Engineer: The target is a PilZ domain-containing protein from unclassified Acidobacteriota: MKINSIVIVNLLAPKQRFFGRLQDISTAGVTVRGIDLDAFEDWIENIQGHEESGVQPTTIFFPLHRVEKIILDEGIGAIPSLSNTFLTKVGCSVEDYLE

The starting binder is a nanobody of 120 residues: EVQLVESGGGLVKPGGSLRLSCAASGFSLSNSSLAWFRQAPGKEREFVSAISLKGRTYYADSVKGRFTISRDNAKNSLYLQMNSLRAEDTAVYYCAAKEFRRSYLIETYWGQGTLVTVSS

Modelled complex:
């Protein structure tokens, strides 16, 4: 898993999925710039509707004890990646929003 | 003040080619994520192609290998070269630009659209 990959971080205590760009990984934890995956569709809708008061990316450090696994954002069979879903709906690479 | 103006649409036979242009004024495309969308009659707008801020190109599966997106920062223009056109490519084509400052979206601009008709 390379730095700057687009990933989904599965978290524990509490359970959460965080979608974003992997900025750092160490024995202490992981740093990701992104959004809670549950807010992914709302984020796209806010962008399409120009609602700047809605969901916005944040940069978060997760202590390693909260991290179950880090999953590369890629397509699975006929299911597109979240990056591709964002691209086709927004018209812009998700990476441009996660800089 | 800010404008995106598409041109190059028209009537073409299946298998033909067209080159769409989108000229920007009032802002710089060099700090913009750029895209082409299209909308066929009775259908929702669909993604066609994009260029990211870093210059990476993206294509909908339906147009990969046939369409080529490019930009010319010196001319402040976005292009779509469309080859091997099919009847299902018939649509109004829109260019769009998302202007960023660092990673913060400043504004989204849309062109007026240019009609492409692919018919015998």
């Amino acid at each position: 898993m390379k730095i700057n990959s687009i990933v989904i971080v599965n978290l524990l205590a509490p359970k959460q999925r965080f979608f974003g760009r992997l900025q750092d990984i160490s024995t202490a934890g992981v740093t990701v710039r992104g959004i809670d995956l549950d807010a992914f569709e709302d984020w796209i809708e806010n962008i399409q509707g120009h609602e700047e008061s809605g969901v916005q990316p944040t940069t978060i450090f997760f202590p390693l004890h909260r991290v179950e696994k880090i999953i590369l954002d890629e397509g699975i069979g006929a299911i597109p990646s979240l990056s591709n879903t964002f691209l086709t709906k927004v018209g812009c690479s998700v990476e441009d929003y996660l800089e | 003040e800010v404008q995106l103006v598409e041109s190059g649409g028209g009537l073409v036979k299946p298998g033909g080619s067209l080159r769409l242009s989108c000229a920007a004024s009032g802002f710089s495309l060099s700090n913009s994520s750029l895209a082409w969308f299209r909308q066929a009659p009775g259908k929702e707008r669909e993604f066609v192609s994009a260029i990211s801020l870093k210059g990476r190109t993206y294509y909908a599966d339906s147009v990969k290998g046939r369409f080529t997106i490019s930009r010319d920062n010196a001319k402040n223009s976005l292009y779509l070269q469309m080859n091997s056109l099919r009847a299902e490519d018939t649509a109004v084509y829109y260019c769009a630009a998302k202007e960023f400052r660092r990673s913060y979206l400043i504004e989204t601009y849309w062109g007026q659209g240019t009609l492409v008709t692919v018919s015998s």

Where do they meet?

Analyst: Mainly along target residues 87 to 99, where a G91-C92-S93 loop joins two helical stretches. Numbering is sequential along each chain, with no antibody scheme. Every structure and effect on binding here is a computed prediction, not a measurement.

The binder's A35, F37 and F47 gather around target G91, while its Y58 lies against target L87 and S93. In CDR2, L53 hydrogen-bonds through its backbone to target D96, and K54 and R56 form salt bridges with target E99 and E95. CDR3 covers target V90, C92, D96 and Y97, and reaches H50 and E99.

Engineer: Call the best design so far the parent sequence. Would S33I+T108R tighten or loosen its grip on the target?

Analyst: Loosen it greatly, the prediction says. Binder S33 sits against target C92 and hydrogen-bonds to D96, while binder T108 rests on target H50. The new design cannot be placed reliably. Either larger side chain might crowd the interface, but their effects can't be separated.

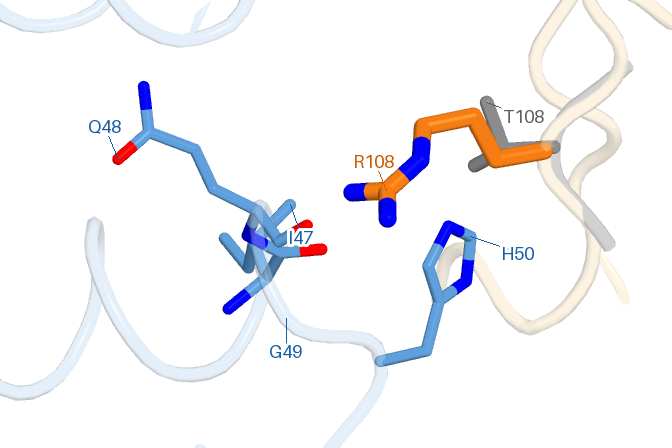
T108R, with the variant laid onto the earlier pose, showing the old side chain in gray, the new one in orange and target I47, Q48, G49 and H50 in blue. These views use one predicted model apiece and draw its polar contacts as dashes; some don't hold up in repeat predictions, and the text doesn't count them.

Engineer: Assuming the S33A+R102G design were built, would it beat the parent sequence?

Analyst: Probably not; they're predicted to be even, so the parent sequence stays. Alanine at binder position 33 keeps the contact with target C92 but gives up the hydrogen bond to D96, which suggests that bond is dispensable. Position 102 in CDR3 has no lasting contact as either arginine or glycine.

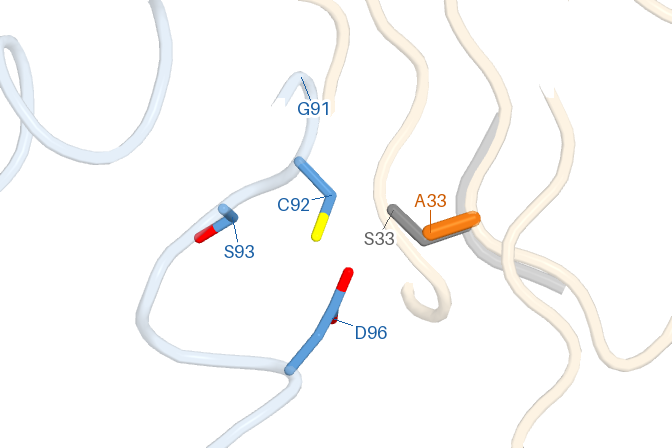
S33A beside target G91, C92, S93 and D96.

Engineer: Is S33D an upgrade for binding?

Analyst: No, it's a large predicted downgrade. The serine's contacts with target C92 and D96 give way to an uncertain binding arrangement. Aspartate would put a negative charge beside the carboxylate of target D96, so repulsion is a likely cause.

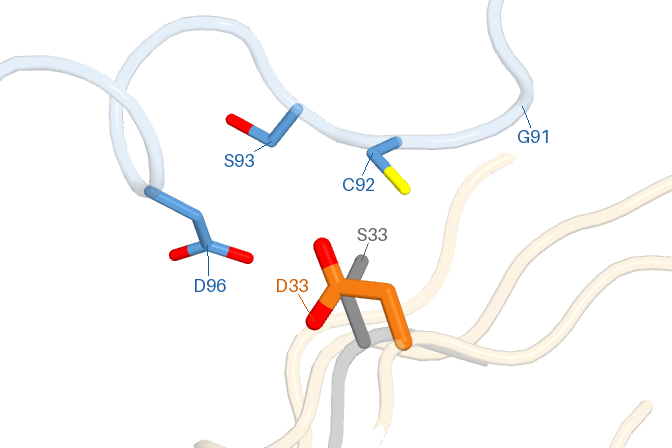
S33D with target C92, D96 and nearby residues.

Engineer: Would L53I+F100R tighten or loosen the grip?

Analyst: Loosen it, as modelled. Binder L53 lies against target D96, and the ring of binder F100 spans target C92, D96 and Y97. No dependable pose emerges afterward. Trading that ring for a flexible, charged chain could cost packing, though the branched isoleucine may contribute too.

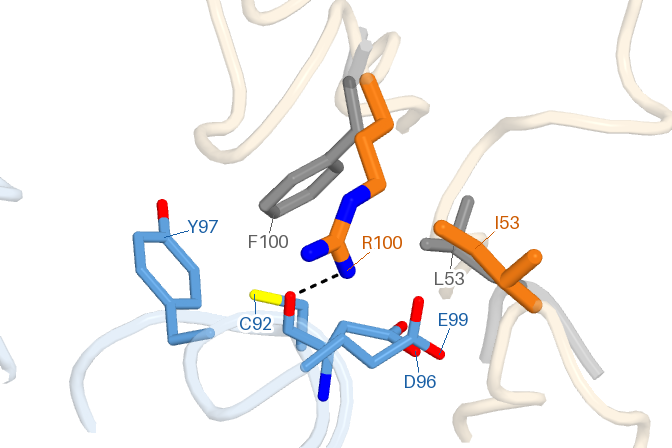
L53I+F100R near target C92, D96, Y97 and E99.

Engineer: If F100L were built on its own, would it beat the parent sequence?

Analyst: Probably not; it's expected to fall short. Leucine keeps the position hydrophobic, but may be unable to cover target C92, D96 and Y97 as the flat phenyl ring does. Its own contacts are too uncertain to describe.

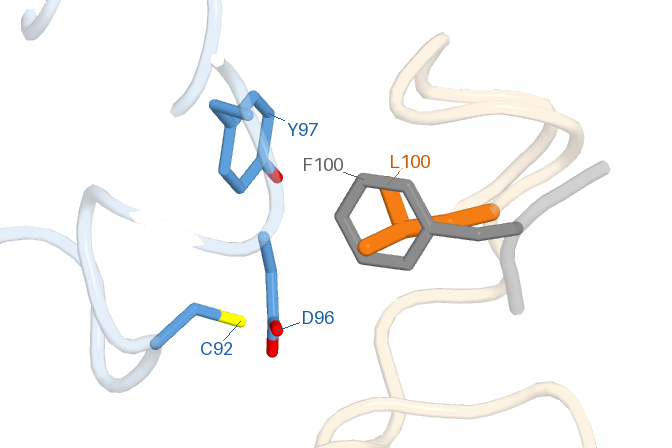
F100L next to target C92, D96 and Y97.

Engineer: Is F100H+T108V an upgrade?

Analyst: No, it's computed to be a steep downgrade, with no trustworthy placement. Histidine offers a smaller, more polar ring to the patch around target C92, and valine removes the hydroxyl from the binder residue beside target H50. Either could matter. The starting design is still the parent sequence.

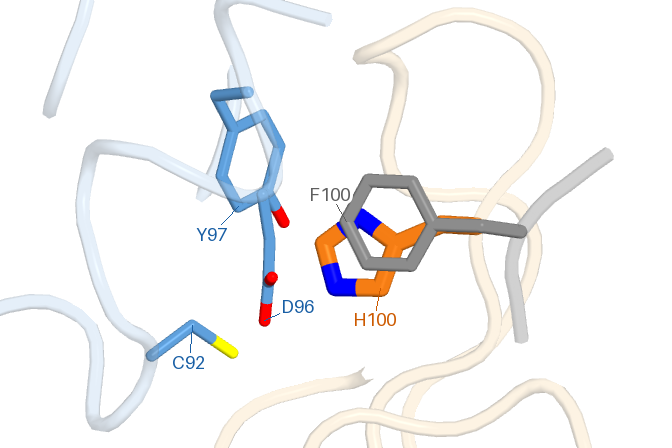
F100H alongside target C92, D96 and Y97.

Engineer: Would S33A+K98H tighten or loosen the grip?

Analyst: Tighten it, by prediction, and this becomes the parent sequence. Binder A33 still touches target C92, without the bond to D96. In CDR3, H98 keeps the lysine's packing against target V90 and C92, and adds hydrogen bonds to the V90 backbone and to Y97. Binder F37 also gains contact with target V90, although binder R56 loses its salt bridge and Y58 its hydrogen bond to target S93.

Histidine's ring can both donate and accept hydrogen bonds, making it the likelier source of the gain, but the two replacements arrive together.

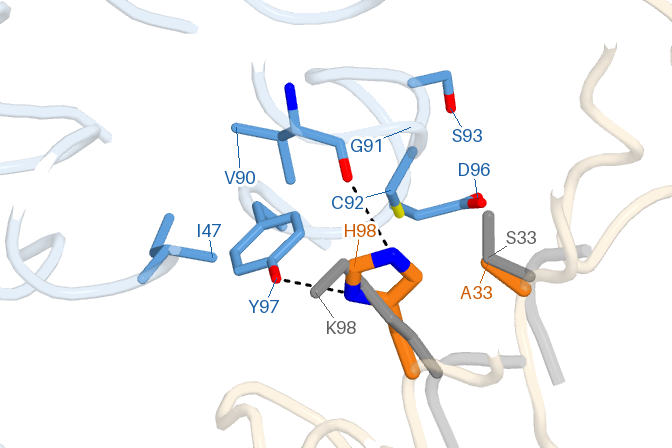
S33A+K98H among target V90, C92, D96 and Y97.

Engineer: Assuming S52K were added, would it beat that parent sequence?

Analyst: Probably not; its predicted binding falls far short. The small S52 in CDR2 only grazes target S93 and D96. Lysine might seem suited to the acidic residues nearby, yet the design finds no settled pose. There may be too little room for a long chain.

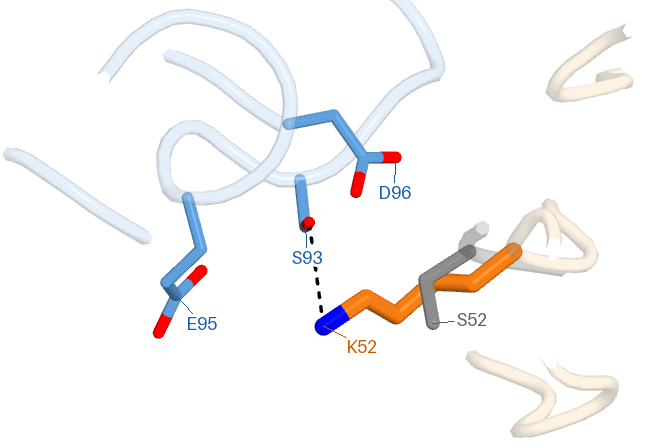
S52K near target S93, E95 and D96.

Engineer: Is Y104E an upgrade?

Analyst: Yes, a large predicted upgrade, and it's carried forward. Y104 in CDR3 only brushes target Q56, and the glutamate has no regular partner. Meanwhile binder I106 takes over from L105 against target Y97. The loop may be settling differently, but the contacts don't explain a gain this large.

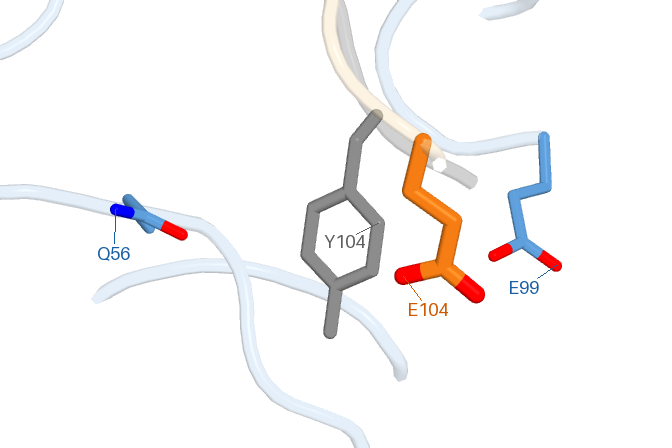
Y104E with target Q56 and E99.

Engineer: Would H98L+I106L tighten or loosen the grip?

Analyst: Loosen it sharply, according to the prediction. Binder H98 hydrogen-bonds to target V90 and Y97, and binder I106 leans on that same tyrosine. Leucine's side chain can't make those bonds, which is a plausible cause, but the new pose is unreliable and I106L may share the blame.

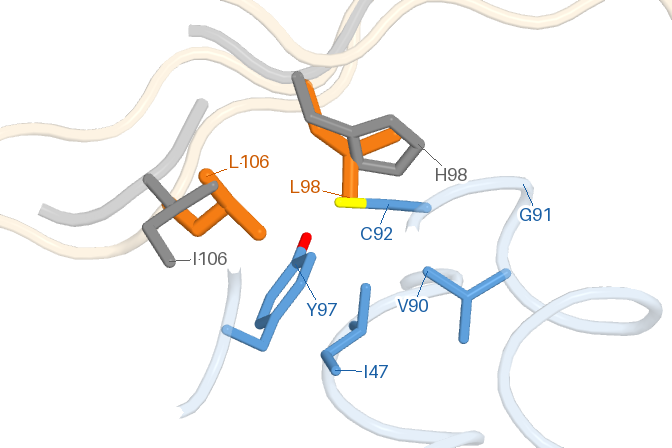
H98L+I106L laid onto the earlier pose, near target V90, C92 and Y97.

Engineer: If H98K+I106L were built instead, would it beat the parent sequence?

Analyst: Probably not; it's expected to fall well short. Binder K98 touches target V90 and C92 but makes neither of the histidine's hydrogen bonds. Binder L106 loses hold of target Y97, as F37 does of target V90. Binder S103 picks up packing and a hydrogen bond with target E99, apparently too little to compensate.

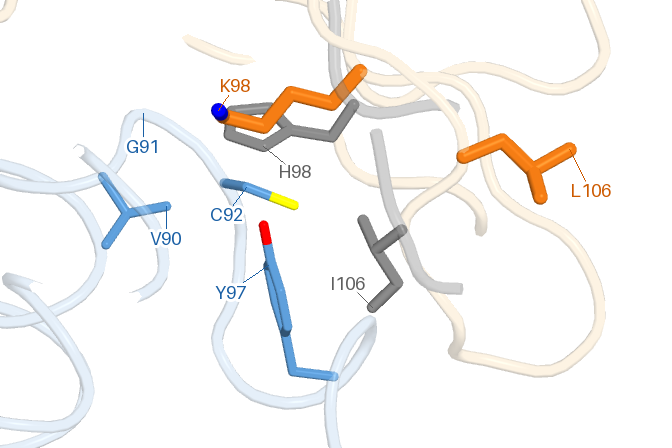
H98K+I106L beside target V90, G91, C92 and Y97.

Engineer: Is S52R+Y58V an upgrade?

Analyst: No, it's a severe downgrade as modelled, with no clear binding arrangement. Binder Y58 lies across target L87 and S93, a distance valine probably can't span. Arginine at binder position 52 may also crowd target S93 and D96, as suspected for lysine.

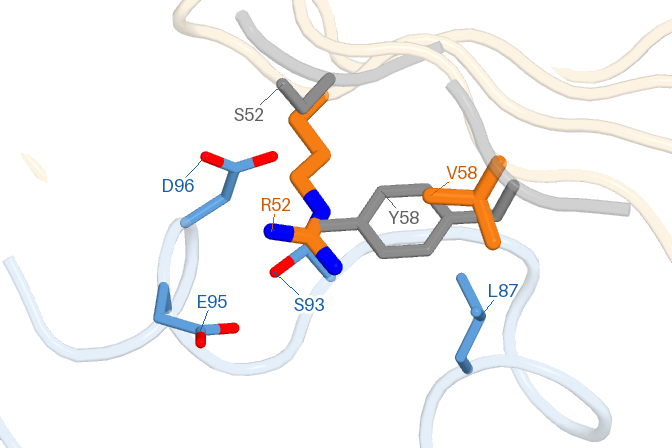
S52R+Y58V near target L87, S93, E95 and D96.

Engineer: Would S103G+T108I tighten or loosen the grip?

Analyst: It's predicted to tighten it, and both replacements join the parent sequence. Binder T108 only skims target I47 and Y97 at this stage, whereas I108 packs against target H50. Binder G103 lightly touches target E99, where serine has no stable contact, and binder L105 displaces I106 on target Y97. Isoleucine's larger nonpolar surface and glycine's backbone freedom could each help.

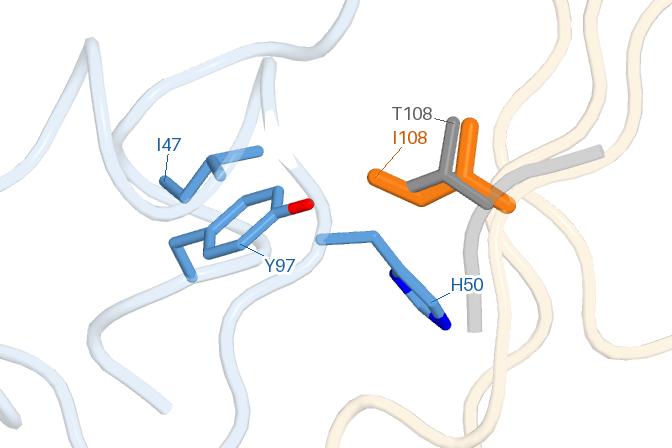
T108I with target I47, H50 and Y97.

Engineer: Assuming A35Y+I106H were built, would it beat the new parent sequence?

Analyst: Probably not; computed binding is far weaker, and the pose changes. Binder A35 sits against target G91, but Y35 ends up on target A28 and P63, hydrogen-bonding to the A28 backbone. Binder position 106 has no persistent contact before or after. Glycine allows a very close approach, so the tyrosine probably doesn't fit at the original site.

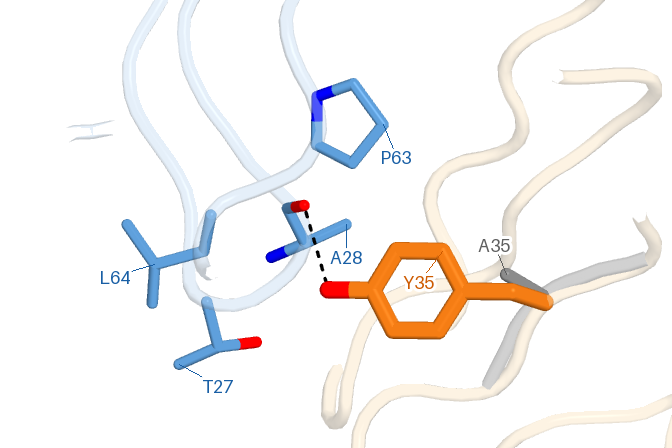
A35Y, with the old binder laid onto the new pose, near target T27, A28, P63 and L64.

Engineer: Is R56T an upgrade?

Analyst: No, it's a predicted sideways move and isn't kept. Binder R56 has already lost its salt bridge to target E95, and threonine finds no steady partner either. This CDR2 position seems to contribute little here.

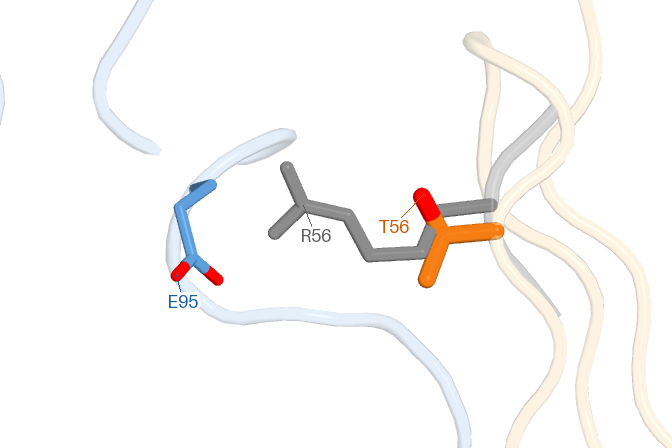
R56T and target E95.

Engineer: Would F100V tighten or loosen the grip?

Analyst: Loosen it a great deal, in the prediction. Of the phenylalanine's target partners, valine keeps Y97 and loses C92 and D96. Binder H98 also stops packing against target Y97, while binder L105 gains target I47. Together with F100L, this suggests the patch needs a broad ring as well as hydrophobicity.

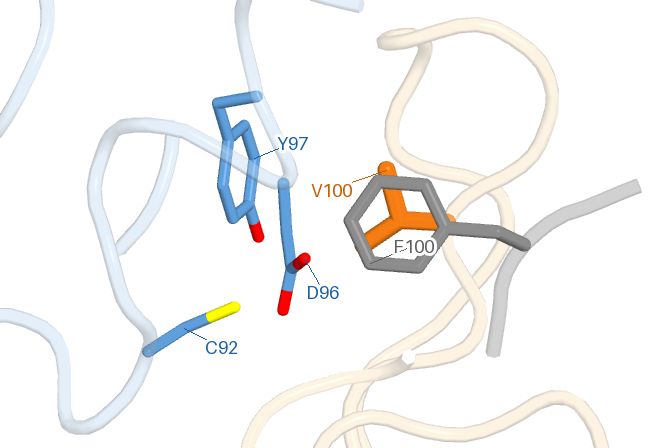
F100V beside target C92, D96 and Y97.

Engineer: If H98K+I108T were built, would it beat the parent sequence?

Analyst: Probably not; it's predicted to fall far short. Both replacements restore starting residues. Binder K98 still meets target V90 and C92 but lacks the hydrogen bonds, binder T108 lets go of target H50, and binder F37 leaves target V90. The salt bridge from binder R56 to target E95 returns without making up the difference.

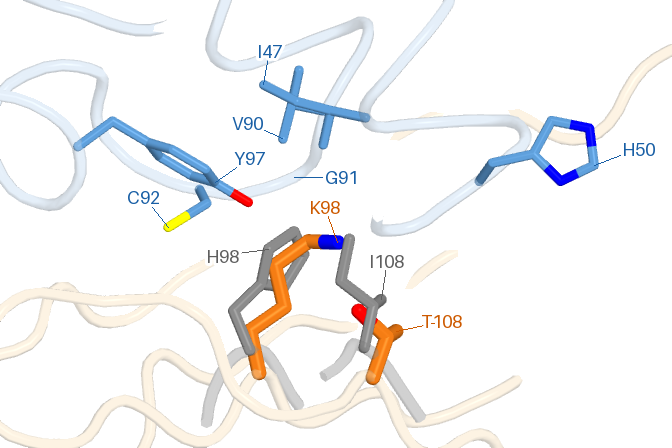
H98K+I108T among target H50, V90, C92 and Y97.

Engineer: Which design is best overall?

Analyst: The one carrying S33A+K98H+S103G+Y104E+T108I. It's predicted to bind far better than the start, and its interface is modelled with confidence.

Its sequence is: EVQLVESGGGLVKPGGSLRLSCAASGFSLSNSALAWFRQAPGKEREFVSAISLKGRTYYADSVKGRFTISRDNAKNSLYLQMNSLRAEDTAVYYCAAHEFRRGELIEIYWGQGTLVTVSS

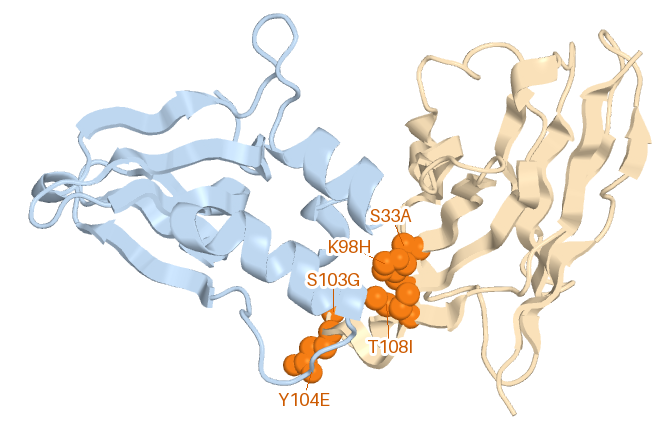
The whole final complex, with the target in pale blue, the binder in pale orange and the side chains that differ from the start as orange spheres.

Engineer: So what does this target want from a binder?

Analyst: The predictions favor a close fit around target V90, G91 and C92, with small residues at binder positions 33 and 35 and aromatic F37, F47 and Y58 alongside. In CDR3 they favor histidine at 98, bonding to the target's V90 backbone and Y97, and phenylalanine at 100, covering target C92, D96 and Y97. Nonpolar L105 and I108 extend the binder's packing to target Y97 and H50, while its L53 and K54 hold target D96 and E99.

Glutamate is favored over tyrosine at binder position 104, for reasons the contacts leave open. The support for A33, H98, G103 and I108 comes only from paired replacements.

The predictions argue against a negative charge at binder position 33, a long basic chain at 52 and a smaller aliphatic residue at 100. Less directly, they also warn against adding bulk at 33 or 35 and against giving up the histidine at 98.